Scientist: The target is a DUF4327 family protein from Oscillatoriales: MIPTVTHPMVKLQRQVRSLVDSKIIKTTDRIWKISLLYGEEWAHWKQELLEFGFTMQDTIGDLLAVEAWDEE

The starting design is an 83-residue minibinder: SLKKEIKRLEKLRDKLLKEAQKMFKNKVREIMKQLGVSSPSEKTMKEILKRAFKELEKPLKEYLKAFDKIDKAIKKLAKELNS

Folding the sequences together gives this model.
Amino acid sequence: MIPTVTHPMVKLQRQVRSLVDSKIIKTTDRIWKISLLYGEEWAHWKQELLEFGFTMQDTIGDLLAVEAWDEE
Amino acid sequence: SLKKEIKRLEKLRDKLLKEAQKMFKNKVREIMKQLGVSSPSEKTMKEILKRAFKELEKPLKEYLKAFDKIDKAIKKLAKELNS
Repeated sequence: MIPTVTHPMVKLQRQVRSLVDSKIIKTTDRIWKISLLYGEEWAHWKQELLEFGFTMQDTIGDLLAVEAWDEE
Repeated sequence: SLKKEIKRLEKLRDKLLKEAQKMFKNKVREIMKQLGVSSPSEKTMKEILKRAFKELEKPLKEYLKAFDKIDKAIKKLAKELNS
């Protein structure tokens, strides 16, 4: 059986959901706010978000609402 | 040229983002020093982050305004470049 790799955006969503649940950030906050928490890793996540059509000005709620990432 | 102006705005946005990241990092370090912790637990780190966001609310709002203006300007110029 070939192991399945978790989509990287699912990992980001889980981390961001945890931050929202802990009340560190809100679903009404803009995505750029996450950059403050990720520091130097943010360049990677910014590139991934742009590839999937998100901008820094979209809300965290919009990011968390995605149920399926592009499989193809 | 329009391409040069877009590039200038992108560099400005990146510079401002790095400034905001440094400001936040410094605030976190400042709070850790006030609490006397160097390796906070997960729970303590969450409280530190909440306090940092609260204390920096005003300057972070100003950065958000600047990002919004820069992104709108880039969108306008990109549309002009492609028309």

How does it sit?

Colleague: All structures and outcomes here are computed, not measured. The binder uses two helices. On the first, Q21 and F24 lie against the target's L36, and D14 forms a salt bridge with the target's K46. On the second, the binder's own K46, L49, K50 and F53 surround the target's I24, while L60, L64 and F67 cover the target's W32. Each variant is compared with the template, the best design so far.

Scientist: What does R13I/D71S do? The binder's R13 sits near the like-charged target K46, and D71 hydrogen-bonds to target Q57.

Colleague: Predicted affinity is about unchanged, so the template stays. I13 grazes target M56, and S71 meets Q57 without the hydrogen bond. Losing a repulsion may offset losing a bond.

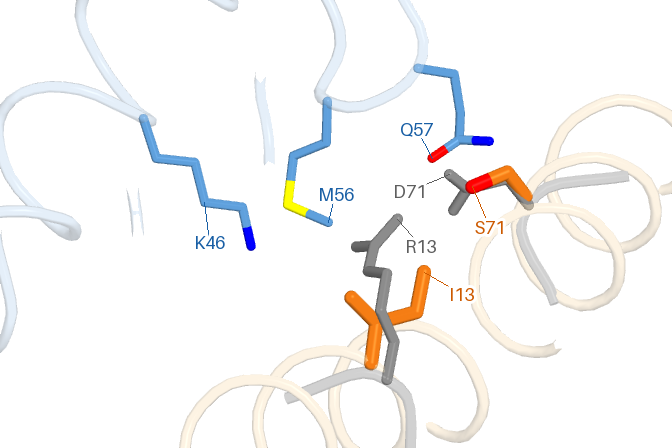
R13I and D71S near target K46, M56 and Q57, with old side chains gray, new ones orange and target residues blue. Here and below, any dashes link polar atoms that lie close in one sampled model; the text follows the consensus of the predictions, so the two can differ.

Scientist: And K46M/F53D? Binder K46 hydrogen-bonds to target S22, and F53 touches target I24, I25, K33, L36 and L37.

Colleague: The variant is far less likely to bind, by the model, and has no reliable pose. Aspartate would bury a charge in a greasy patch, and methionine cannot replace lysine's hydrogen bond. Either could be responsible.

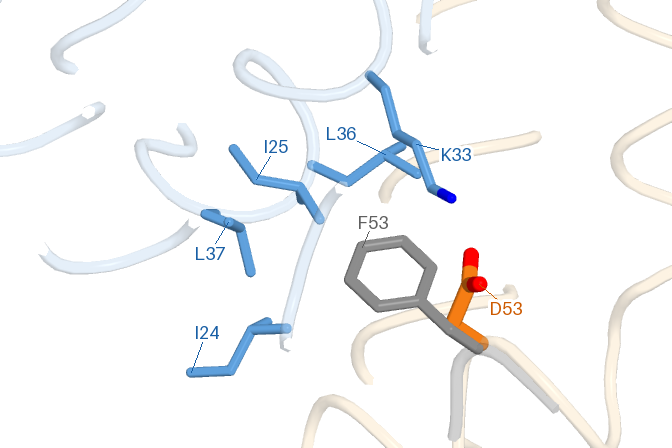
F53D laid onto the earlier design's pose, with target I24, I25, K33, L36 and L37.

Scientist: What about F53I/L64W? F53 covers that same patch, and L64 rests on target R30 and W32.

Colleague: Predicted affinity is lower. I53 reaches only I24, W64 lies against target W32, K33 and L36, and binder Q21 shifts from L36 to target G39. Isoleucine may be too short to span the patch, and tryptophan's bulk may displace the helices.

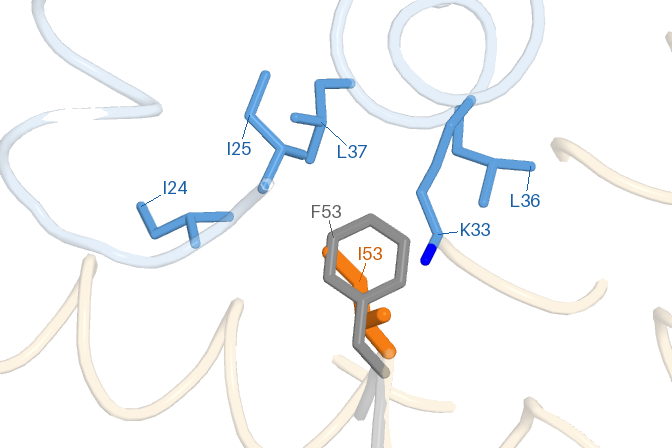
F53I beside target I24, I25, K33, L36 and L37.

Scientist: In A20M/K50T, the original A20 skims target L36, while K50 bonds to the backbone of target S22 and touches K23 and I24. What happens?

Colleague: The pair is predicted to be harmful, and the model cannot place the binder with confidence. Methionine may crowd a small space, or threonine may cover I24 poorly.

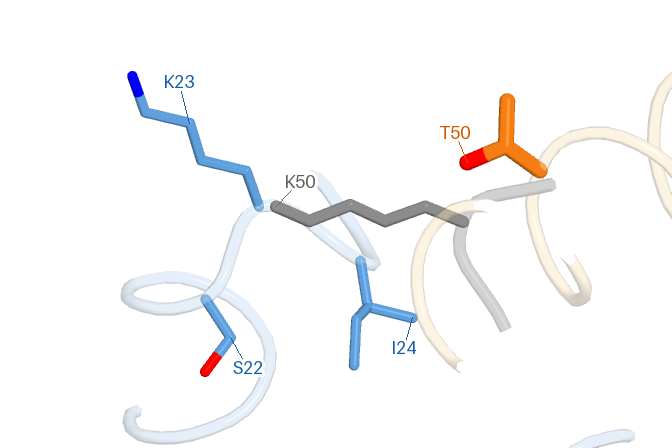
K50T with target S22, K23 and I24.

Scientist: How does A20S/L49R fare? A20 is that same small residue, and L49 touches target I24 and L37.

Colleague: It is predicted to be harmless, but no gain, so it isn't kept. S20 brushes target W32 and L36, and R49 retains only L37. Arginine's long hydrocarbon stem can probably stand in for leucine.

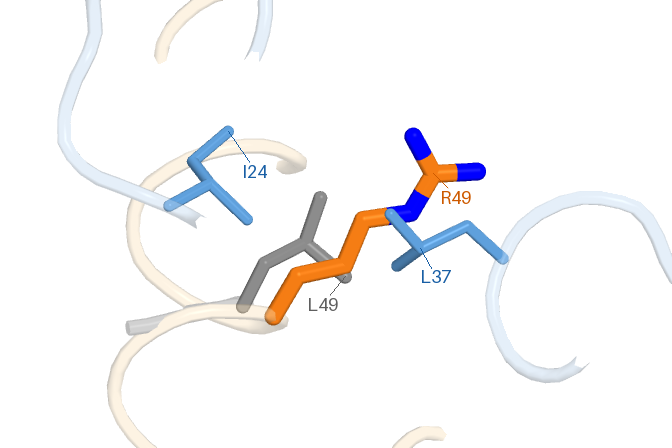
L49R with target I24 and L37.

Scientist: Take A20P/K50Y, again replacing the alanine near target L36 and the lysine bonded to target S22.

Colleague: It is less likely to bind, by the model. Y50 lies on target I24 without that backbone bond, and binder Q21 loses its bond to the backbone of target S35. Proline may distort the first helix, though this pair cannot separate the swaps.

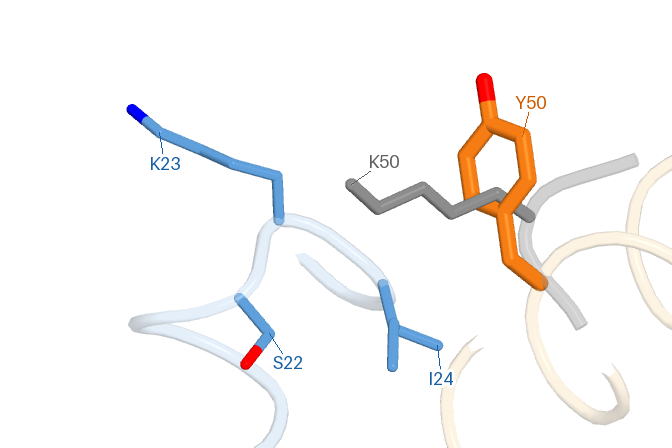
K50Y with target S22, K23 and I24.

Scientist: What of L49A/D68P? L49 leans on target I24 and L37, and D68 hardly reaches target Q57.

Colleague: Predicted affinity drops, and no dependable pose emerges. Alanine removes most of a nonpolar side chain, while proline interrupts a helix's backbone hydrogen bonds. Both could contribute.

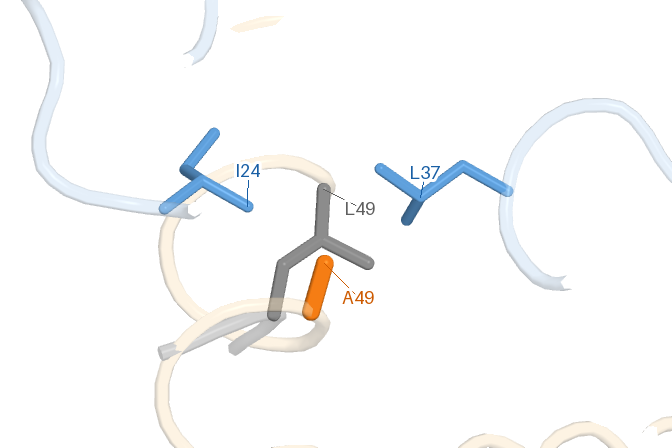
L49A with target I24 and L37.

Scientist: And K50Y/L64E? K50 contacts target S22, K23 and I24, and L64 contacts target R30 and W32.

Colleague: This variant is more likely to bind, by the model, and becomes the template. Y50 rests on I24, while E64 only grazes R30 and W32. Binder Q21 gains a hydrogen bond to target S35, and binder K46 one to target S18. Glutamate may suit the positive R30 nearby. Since Y50 is tolerated here, proline looks the likelier culprit in A20P/K50Y.

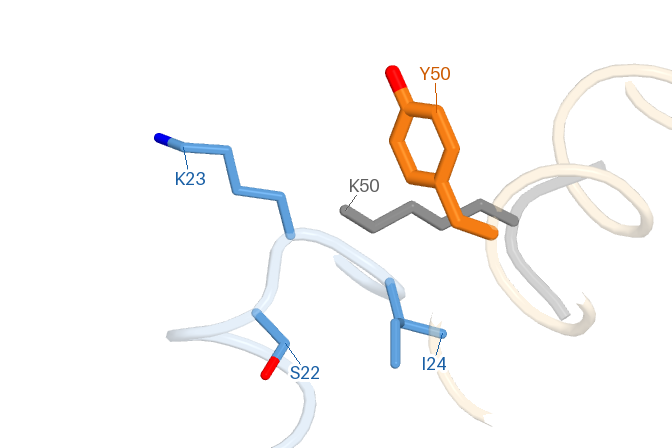
K50Y with target S22, K23 and I24.

Scientist: What does R13Y/L17M do? R13 is still near target K46, and L17 touches target W32, S35 and M56.

Colleague: Predicted affinity is higher, and both swaps enter the template. Y13 lies against target Q57 and hydrogen-bonds to it, M17 keeps W32, and binder E64 gains a salt bridge with target R30. Trading a repelled charge for a contacting ring plausibly helps, but methionine's share is unknown.

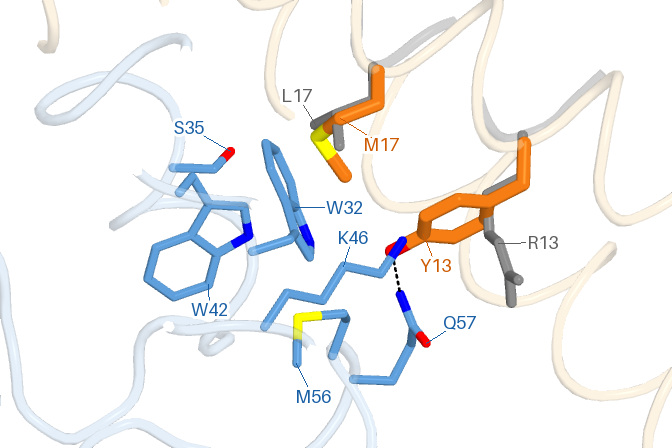
R13Y and L17M among target W32, S35, W42, K46, M56 and Q57.

Scientist: How about A20V/F67W? A20 is at the edge of target L36, and F67 sits on target W32.

Colleague: Together they are predicted to be harmful. V20 now presses on L36 and W67 stays on W32, but binder L60 loses L36 and E64 loses its salt bridge. The extra bulk may push neighbors out of place.

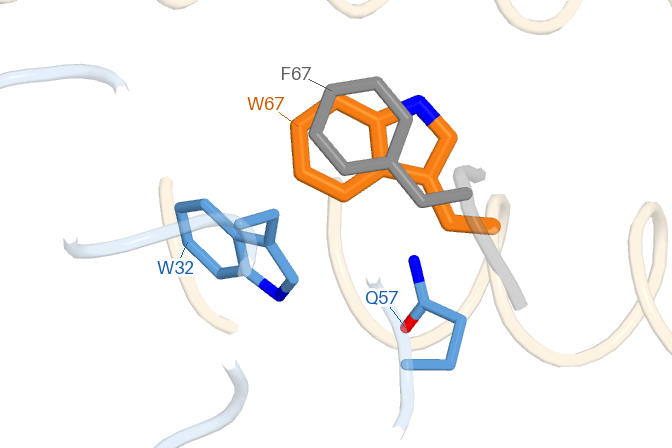
F67W with target W32 and Q57.

Scientist: In E64N/F67N, both old residues touch target W32, and E64 also pairs with target R30. What follows?

Colleague: It is about as likely to bind, by the model, so the template holds. Both asparagines hydrogen-bond to target Q57, and N64 also bonds to W32. These polar contacts seem to compensate for the lost ring and salt bridge.

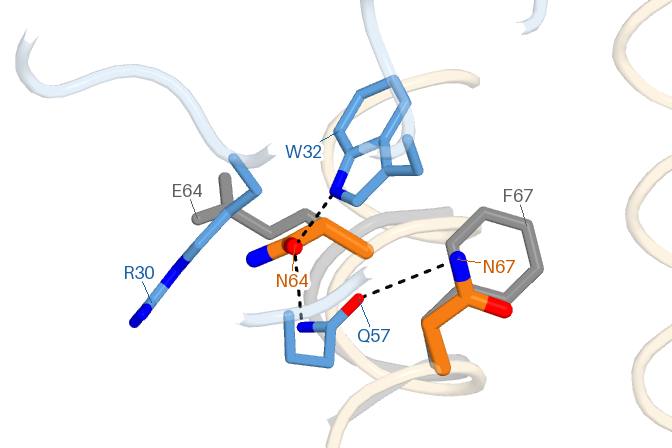
E64N and F67N with target R30, W32 and Q57.

Scientist: And K46E/D71P? Binder K46 bonds to target S22 and touches I24, while D71 rests against target Q57.

Colleague: Predicted affinity falls. E46 keeps S22 and I24, and P71 keeps Q57, but the salt bridge between binder D14 and target K46 disappears. Charge reversal or a proline-strained helix could be the cause.

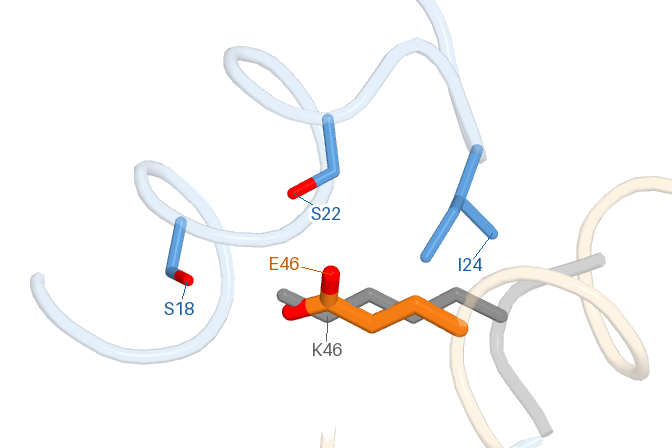
K46E with target S18, S22 and I24.

Scientist: What happens with Y13W/E64W? Y13 bonds to target Q57, and E64 contacts target R30 and W32.

Colleague: Predicted affinity is much lower. Both tryptophans settle against W32, with W13 also touching target M56. The bond to Q57 and the salt bridge go, binder L60 loses W32, and binder K46 loses its bond to target S22. Two large rings probably overcrowd this area.

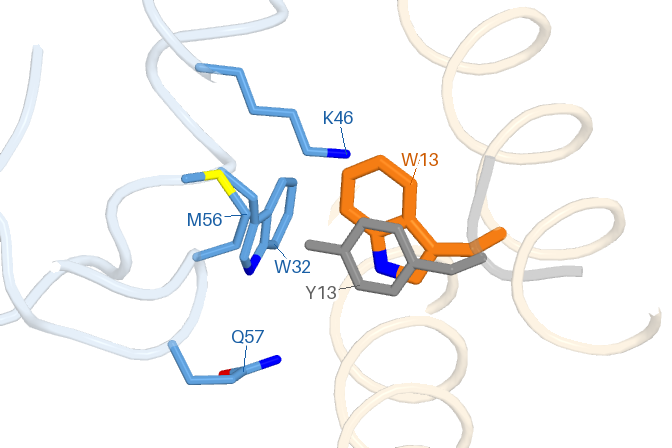
Y13W with target W32, K46, M56 and Q57.

Scientist: And Y13F/E64Q, replacing the same partners of target Q57 and R30?

Colleague: The pair is predicted to be helpful and becomes the template. F13 lies on target M56 and Q57, Q64 hydrogen-bonds to target W32 and Q57, and binder M17 spreads onto target S35, W42 and M56. The salt bridges to R30 are gone, but glutamine's bonds and the broader packing apparently outweigh them.

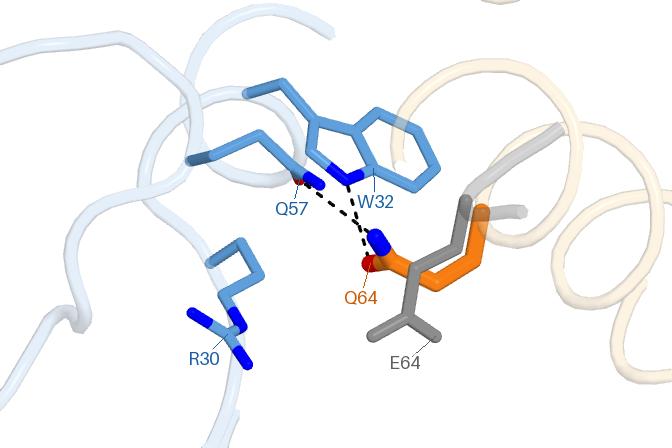
E64Q with target R30, W32 and Q57.

Scientist: What about F13Y/D68E? F13 touches target M56 and Q57, and D68 now hydrogen-bonds to Q57.

Colleague: It is less likely to bind, by the model. Y13 keeps only M56, the longer E68 scarcely meets Q57, and binder M17 loses target W42 and M56. Either the lost bond or the looser packing might explain it.

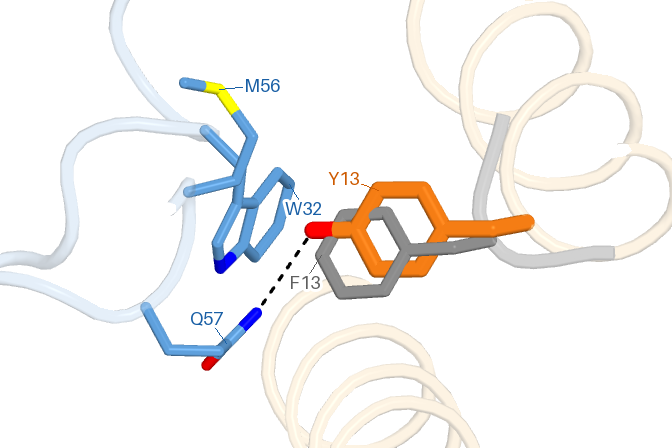
F13Y with target W32, M56 and Q57.

Scientist: And F13Y/R29L? F13 has those same contacts, while binder R29 has no stable contact with the target.

Colleague: Predicted affinity is lower. Y13 bonds to target Q57 and L29 makes no steady contact, but binder M17 loses target S35, W42 and M56. Both returns to tyrosine loosen M17, suggesting that phenylalanine suits it better, although R29L could affect the binder's fold.

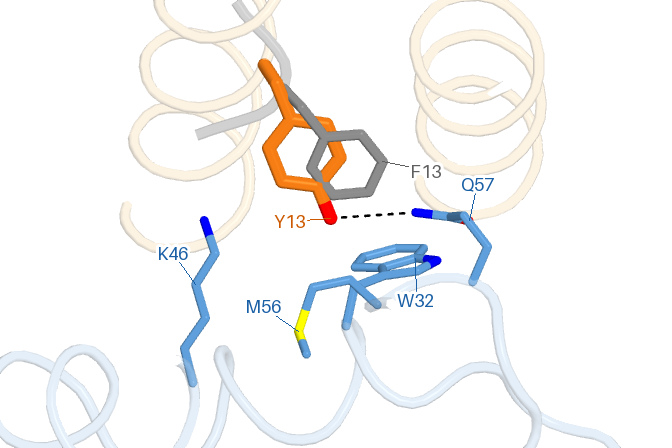
F13Y with target W32, K46, M56 and Q57.

Scientist: How does L49V/L60M fare? L49 touches target L37, and L60 touches target W32 and L36.

Colleague: It is predicted to be harmful. Both new residues keep the same partners, so the contacts don't explain the decline.

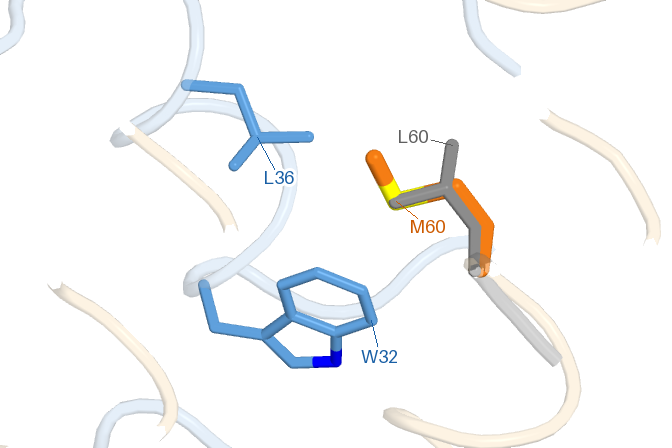
L60M with target W32 and L36.

Scientist: What of F53M/D71H? F53 spans the patch from target I24 to L37, and D71 meets target Q57.

Colleague: Predicted affinity holds about level, and the template is retained. M53 keeps target I24, K33, L36 and L37, missing only I25, while H71 touches target T55 and Q57. Long, flexible methionine seems able to cover what isoleucine cannot.

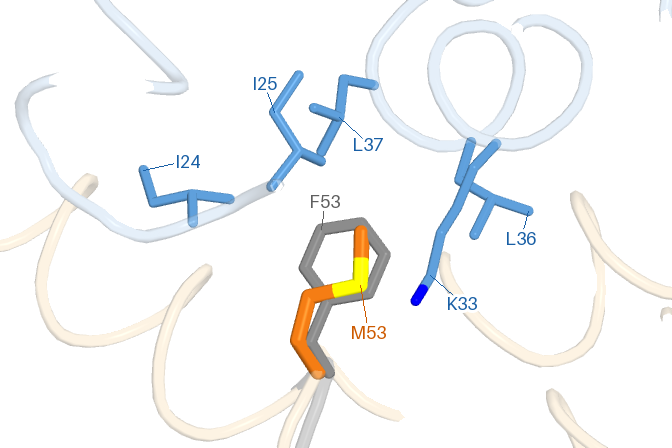
F53M with target I24, I25, K33, L36 and L37.

Scientist: And K46Q/D71N? Binder K46 bonds to target S18 and S22, and D71 lies against target Q57.

Colleague: The variant is less likely to bind, by the model. Q46 keeps S22 but loses S18, N71 stays on Q57, and binder Y50 leaves target I24. Since position 71 accepts serine and histidine, losing lysine is the likelier cause.

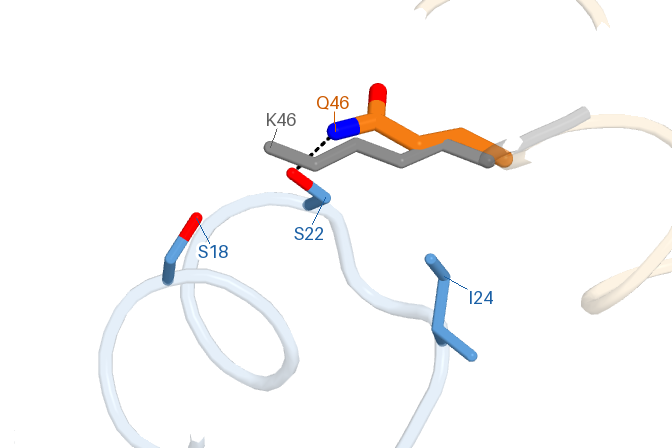
K46Q with target S18, S22 and I24.

Scientist: Which design comes out best overall?

Colleague: The template made by Y13F/E64Q, which differs from the start by R13F/L17M/K50Y/L64Q. Its predicted affinity is much higher than the starting design's, and its modelled interface is confident.

Its sequence is: SLKKEIKRLEKLFDKLMKEAQKMFKNKVREIMKQLGVSSPSEKTMKEILYRAFKELEKPLKEYQKAFDKIDKAIKKLAKELNS

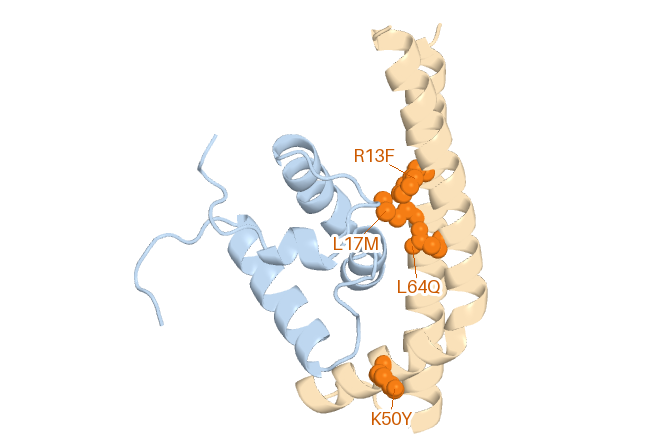
The final complex, with the target pale blue, the binder pale orange and the side chains that differ from the start as orange spheres.

Scientist: So what does this target want from a binder?

Colleague: The predictions favor broad nonpolar cover of target I24, L36 and L37, from phenylalanine or perhaps methionine at binder position 53, supported by F24, L49 and Y50. Around target W32 and M56, they favor binder F13, M17 and L60, with F67 present but apparently replaceable.

Polar contacts border that core. Binder K46 bonds to target S18 and S22, Q21 to target S35, and D14 pairs with target K46. A mid-sized polar residue suits binder position 64, especially glutamine bonding to target W32 and Q57, with D68 also reaching Q57. Position 71 looks permissive.

The swaps all come in pairs, so individual credit is tentative. Still, the predictions argue against a charged or short side chain at binder position 53, shrinking L49, enlarging A20 beyond serine, replacing the binder's K46, crowding target W32 with tryptophans, and putting proline in either helix.